Designing a minibinder against the bacterial ribonuclease P protein

The target was the protein component of bacterial ribonuclease P, the enzyme that trims the 5′ leader from precursor tRNA. Its site combined an exposed strand edge, a patch of aromatic and aliphatic side chains, and a rim of arginines and lysines.

Target sequence: MSPAAGKPPVPGSRHTLPKSERIRRRSEFSALFESGRRIHTGSLTVILGRNPSGTRRLGLVVGRRVAKTAVRRNRMKRLLREFFRLNKHRLPASQDILIVARKDFSSMKCQDLCGELEKALAGRMKA

Starting minibinder, 65 residues: NSHDYEIMIIEFAGYEYIVELDKKNEVIRVRLKSDDKEVDPEMFKVIKNIVKILLEDEKEEEEEQ

The two are predicted to dock like this:
Amino acid sequence: MSPAAGKPPVPGSRHTLPKSERIRRRSEFSALFESGRRIHTGSLTVILGRNPSGTRRLGLVVGRRVAKTAVRRNRMKRLLREFFRLNKHRLPASQDILIVARKDFSSMKCQDLCGELEKALAGRMKA
Amino acid sequence: NSHDYEIMIIEFAGYEYIVELDKKNEVIRVRLKSDDKEVDPEMFKVIKNIVKILLEDEKEEEEEQ
């Protein structure tokens, strides 16, 4: 019998994604850069591609040049993971999404970042 | 070797990478921070693409047709 589905497991807490929802292989990243659709926003570059796994998967890039403290970078990653977690069901099945942070948005309100992403993904997410 | 290099640290796919750039902002070397080993050629190309995106935003403010 599986563990209680309504409780988050300790290693799968809200700040991380399970392996099946993360882009992991070098070739998968290469394919995104070679043939993925690139969308620029004010703070982000979003790269979209298909995968053979039947799941929605996320990749994140944050450089120290963008945000110098680990606290800020961790908040930026948390905001992006939260958006993905709450909205992944609205993406096509088998969708990879790679998000490159180009600005420090660690102080941005969640709703403003979500609005930026909603606009960038307009027409590519179900209502 | 006689020129200054820039160091860029990138968090990517759960790992940190140390990226060395020359004066022309070309990627010279990429190492995984955790073991300080150079990445394989495929990962080198991946990181190079990421750096291009990060630096292209700075260049997009110039007027070019």
């Amino acid at each position: 019998m599986s563990p209680a589905a309504g409780k988050p497991p300790v290693p799968g807490s809200r700040h991380t994604l399970p392996k099946s929802e993360r882009i992991r292989r070098r070739s998968e990243f290469s394919a995104l850069f070679e043939s993925g659709r690139r969308i620029h926003t004010g703070s982000l570059t979003v790269i979209l591609g298909r995968n053979p796994s039947g799941t929605r998967r996320l990749g994140l890039v944050v450089g120290r040049r963008v945000a110098k403290t680990a606290v800020r970078r961790n908040r930026m990653k948390r905001l992006l993971r939260e958006f993905f977690r709450l909205n992944k069901h609205r993406l096509p099945a088998s969708q990879d999404i790679l998000i490159v942070a180009r600005k420090d948005f660690s102080s941005m309100k969640c709703q403003d970042l979500c609005g930026e992403l909603e606009k960038a993904l307009a027409g590519r997410m179900k209502a | 070797n006689s020129h200054d290099y820039e160091i860029m640290i990138i968090e990517f796919a759960g790992y940190e990478y140390i990226v060395e750039l020359d004066k022309k902002n070309e990627v010279i070397r990429v190492r995984l921070k955790s073991d300080d080993k150079e990445v394989d050629p495929e990962m080198f190309k991946v990181i190079k693409n990421i750096v291009k995106i990060l630096l292209e935003d700075e260049k997009e403010e110039e007027e070019e047709q």

In the starting model, the binder's first strand paired with the target backbone at V62 and R64, while its helix lay across target F29, F33, V61 and V100. All structures and binding outcomes here were predicted by computer, not measured. Each step applied one or more replacements to the reference, meaning the best design up to that point.

1. Predicted engagement of the target by the I53L+E56W variant stayed about the same. Binder L53 kept target F33 and V100 but traded T45 and R102 for I47. W56 reached target H40 and R102, where the glutamate had no lasting partner. Losses elsewhere, including binder M8 against target R65, may have offset these additions, and the starting design remained the reference.

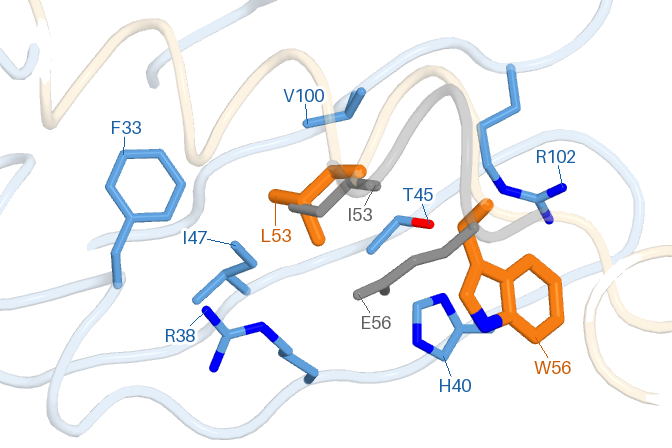
I53L+E56W near target F33, H40, I47, V100 and R102, with old side chains in gray, new ones in orange and target residues in blue. Dashes in these pictures mark polar contacts in a single prediction; the discussion ignores those that don't recur across predictions.

2. Benchmarked against the reference, L55I ranked lower for predicted binding and was dropped. Binder L55 had only grazed target R65, and the variant could not be placed reliably on the target. A β-branched side chain may have suited the helix less well, but no contacts were available to confirm this.

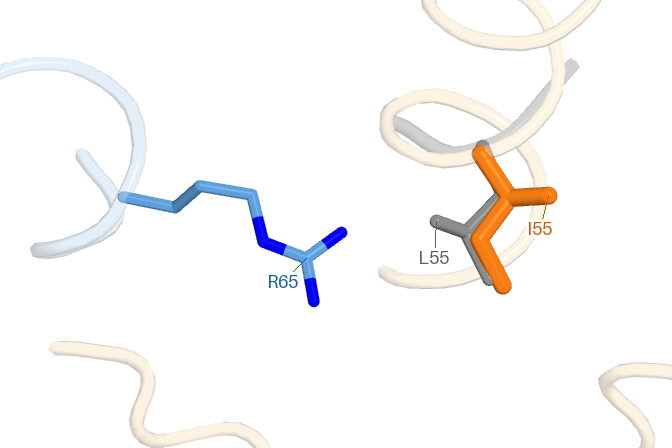
L55I beside target R65.

3. For E11I+N49F+L55A, modelled binding was weaker than that of the reference, and the complex had no dependable arrangement. Binder E11 had formed salt bridges with target R73 and K77, which isoleucine cannot do. That was a plausible cost, but it could not be separated from replacing N49, next to target F33, or L55. None of the replacements was kept.

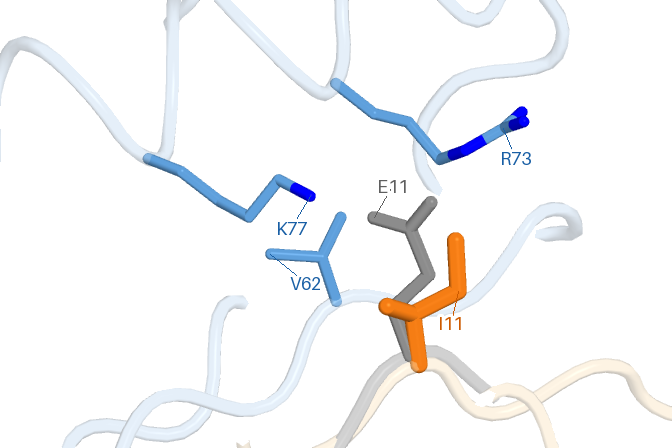
E11I with target V62, R73 and K77, the variant superimposed on the earlier design's pose.

4. E11D was roughly neutral for predicted binding and was not adopted. Aspartate preserved the backbone hydrogen bond to target V62 and the salt bridges to R73 and K77, suggesting that charge mattered more here than side-chain length.

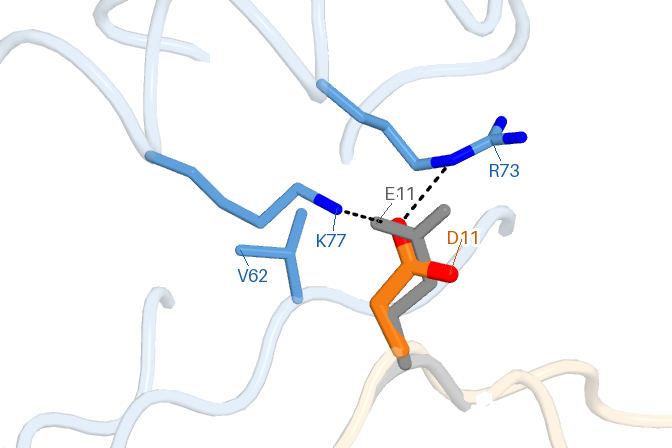
E11D with target V62, R73 and K77.

5. A13M+D57A raised predicted affinity greatly, and the variant became the reference. In the loop after the binder's first strand, M13 lay against target F29 as alanine had, although the backbone hydrogen bond to target L60 disappeared. On the helix, A57 still touched target R102 but gave up the salt bridges to R102 and K103, while binder E60 began pairing with R102. Methionine may have buried more nonpolar surface, and alanine favors helices, but neither replacement was tested alone.

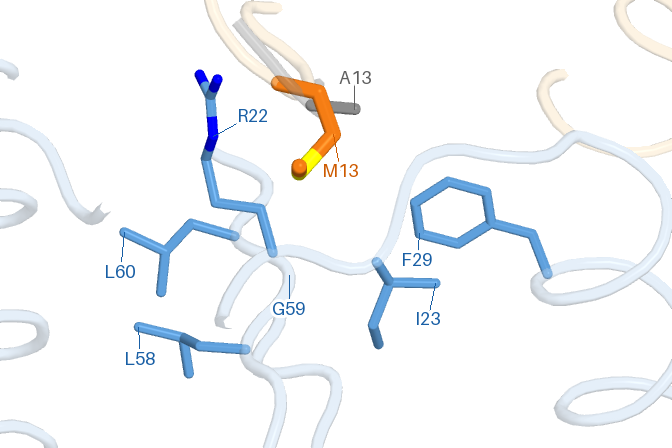
A13M among target R22, I23, F29, L58, G59 and L60.

6. With I9V, computed engagement of the target was essentially unchanged, so the reference stood. Valine, like isoleucine, rested against target R64 and hydrogen-bonded to it through the backbone. Both residues suit a strand, and the extra carbon appeared dispensable.

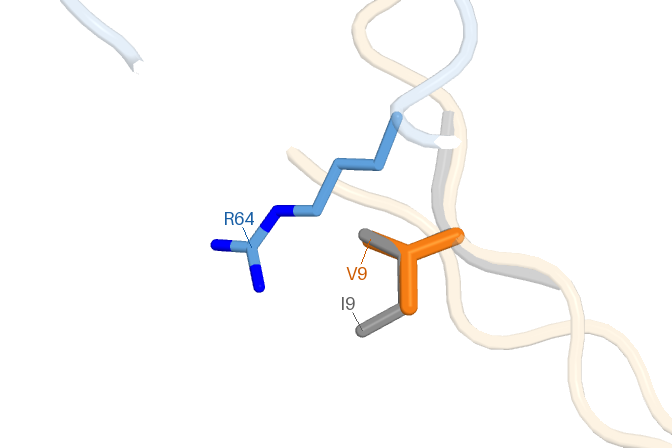
I9V beside target R64.

7. The N49H variant ranked below the reference for predicted binding and was set aside. Histidine lay against target F33 just as asparagine had, and binder E16 even gained a salt bridge to target R73. The contacts did not explain the decline.

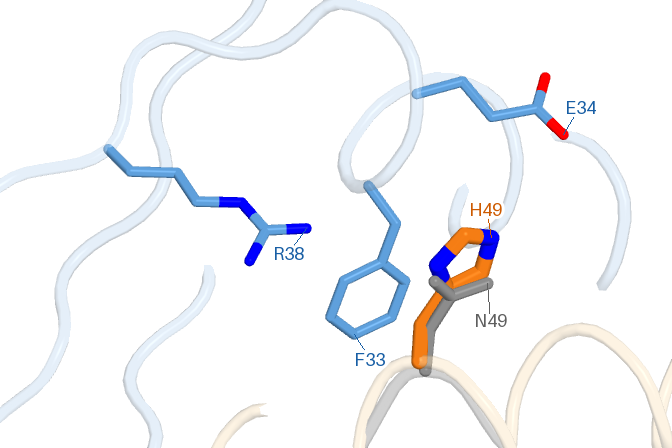
N49H near target F33, E34 and R38.

8. For I9V+N49H+E61R, modelled binding was far stronger than that of the reference, and all three replacements were carried forward. Binder V9 and H49 retained the earlier contacts. R61 stayed against target K103 and added a hydrogen bond to the backbone of target R102, while the backbone of binder I7 gained one to target R65. Since I9V alone had been neutral and N49H unfavorable, E61R was the likeliest source of the gain, though cooperation remained possible. Arginine's reach to a backbone carbonyl may have outweighed its positive charge in these basic surroundings.

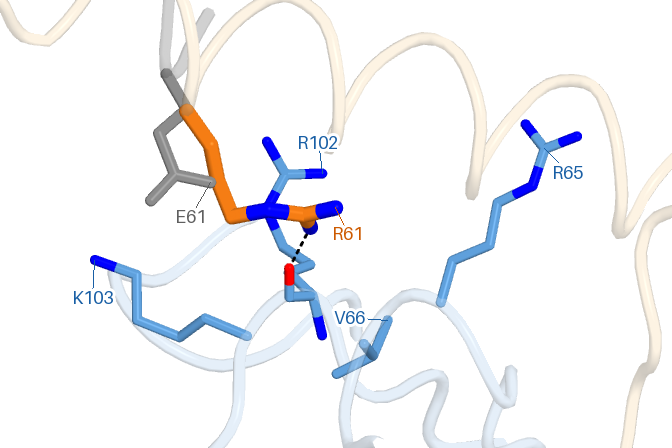
E61R with target R65, V66, R102 and K103.

9. I50V was unfavorable for predicted binding and was discarded. Valine still met target F33 and V61, but being smaller, it probably filled the hydrophobic space between them less completely.

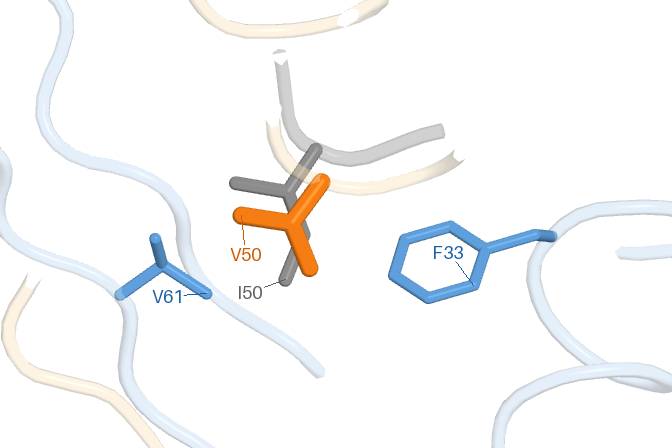
I50V with target F33 and V61.

10. H3S+I18V+V46I left expected affinity about where it was, and the reference was retained. Binder positions 3 and 18 had no persistent target contact before or after. I46 touched target R26 and F33 as well as valine's partner F29, but the wider contact brought no evident benefit in this combination.

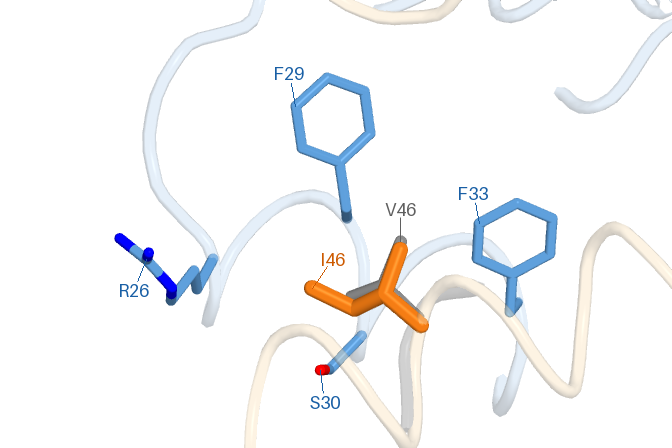
V46I among target R26, F29, S30 and F33.

11. Predicted engagement by the D35T variant held roughly level, and it was not taken up. Neither side chain on this binder loop made steady contact with the target, which fitted the lack of effect.

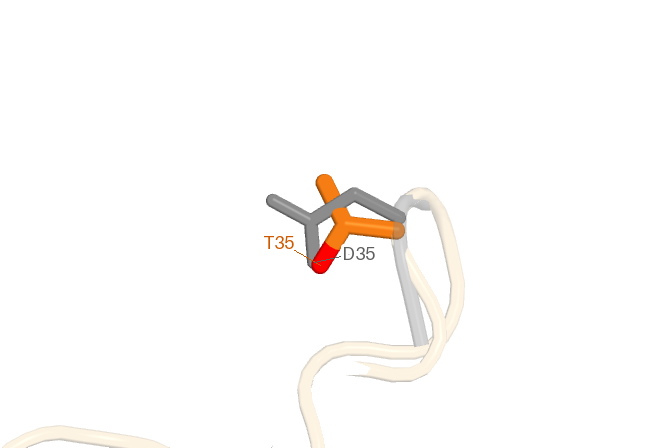
D35T, with no target residue near enough to be drawn.

12. Compared with the reference, I7T+V46I ranked far lower for predicted binding and was rejected. Binder position 7 lost its backbone hydrogen bond to target R65, and neighboring E6 lost its salt bridge to the same arginine. Position 46 shifted from target F29 to R26, S30 and F33. Both strand and helix seemed disturbed, and this step alone could not assign the blame.

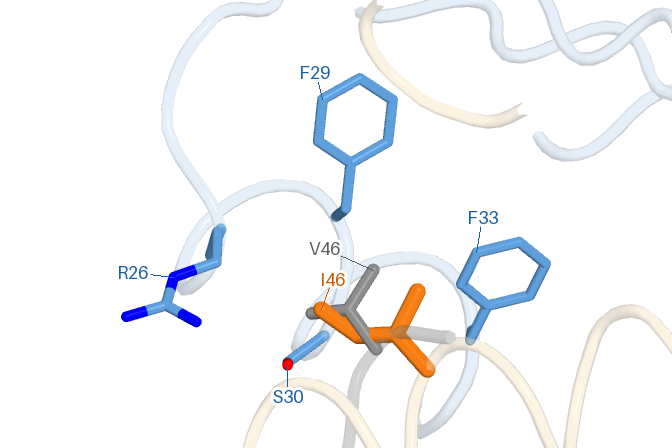
V46I with target R26, F29, S30 and F33.

13. For I7T alone, modelled binding was on par with that of the reference, which stayed in place. This time T7 kept the backbone hydrogen bond to target R65. Threonine by itself therefore did not account for the previous step's large drop.

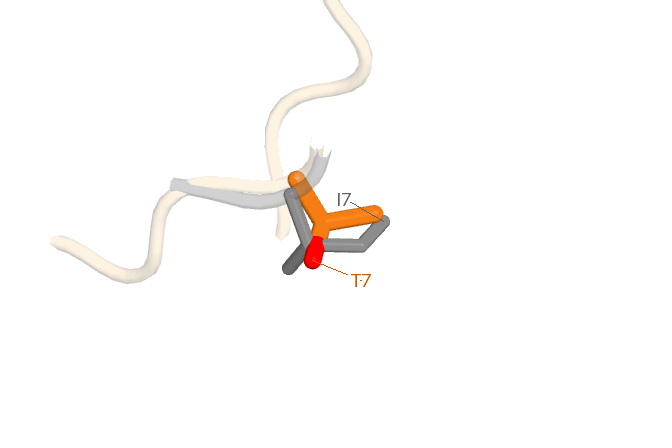
I7T, with no target residue within drawing distance.

14. E6S+V46I was about neutral for computed binding and was not kept. Binder S6 only brushed target R65, where glutamate had made a salt bridge, and I46 kept target F29 while adding R26 and F33. That salt bridge thus looked dispensable here. With steps 10 and 13, this suggested that the drop in step 12 arose from combining T7 with I46.

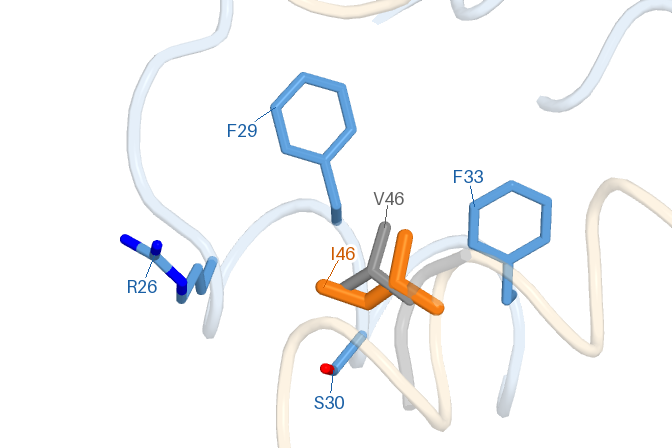
V46I beside target R26, F29, S30 and F33.

15. Y17W raised predicted affinity and was carried forward. Neither tyrosine nor tryptophan at this position, on the binder's second strand, held a steady contact with the target, so the contacts offered no explanation. An indirect effect through the binder's own fold was possible.

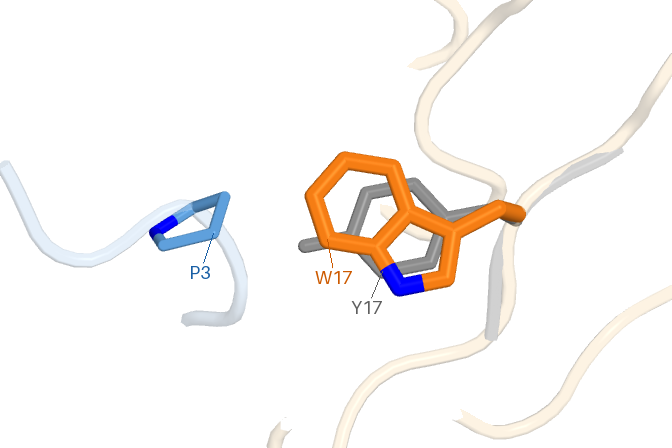
Y17W with target P3.

16. With L21Y+D40L+K45Y, predicted engagement of the target waned sharply, and the reference was kept. Binder D40 had lain against target R26 and formed a salt bridge with it, whereas L40 only skimmed target P3. Binder Y45 lost the lysine's salt bridge to target E34. Y21 gained a hydrogen bond to target R65, which leucine had hardly reached, and binder E56 paired with target R38. The lost charge pairs probably outweighed these gains, although no replacement was isolated.

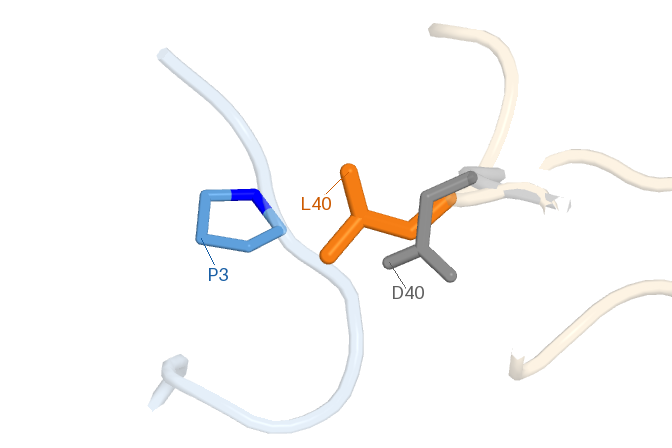
D40L with target P3, the old binder superimposed on the new pose.

The best design was the one from step 15, carrying I9V+A13M+Y17W+N49H+D57A+E61R. Its predicted binding was far better than that of the starting design, and its interface was modelled with confidence.

Final sequence: NSHDYEIMVIEFMGYEWIVELDKKNEVIRVRLKSDDKEVDPEMFKVIKHIVKILLEAEKEREEEQ

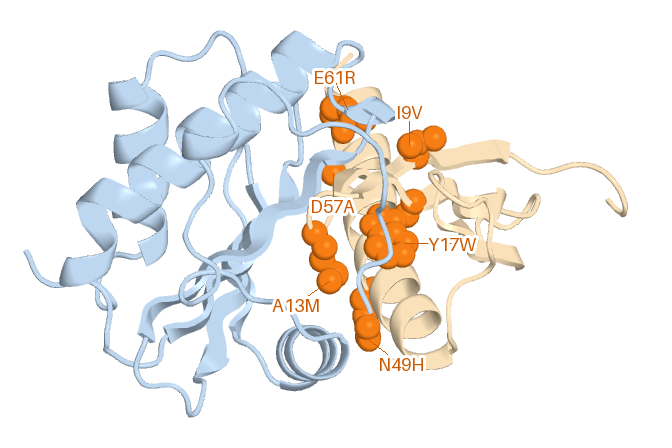
The final complex, with the target in pale blue, the binder in pale orange and side chains that differ from the start as orange spheres.

Overall, the predictions favored a binder that paired its strand backbone, at positions 9 and 11, with target R64 and V62. They also favored covering target F29, F33, V61 and V100 with nonpolar side chains, supplied by binder F12, M13, V46, I50, I53 and L54. Position 50 did better with isoleucine than valine, while position 9 accepted either. The large gains came with M13 and A57 together, and with R61 alongside V9 and H49. W17 helped without a steady target contact.

Around the nonpolar patch, the favored design set acidic residues against the basic rim: binder E11 (aspartate also served) against target R73 and K77, binder D40 against target R26, and binder E60 against target R102. Binder K45 complemented target E34. The predictions argued against shrinking I50, placing isoleucine at 55, introducing H49 alone or combining T7 with I46, and against the combinations that removed the charges at binder position 11 or at 40 and 45.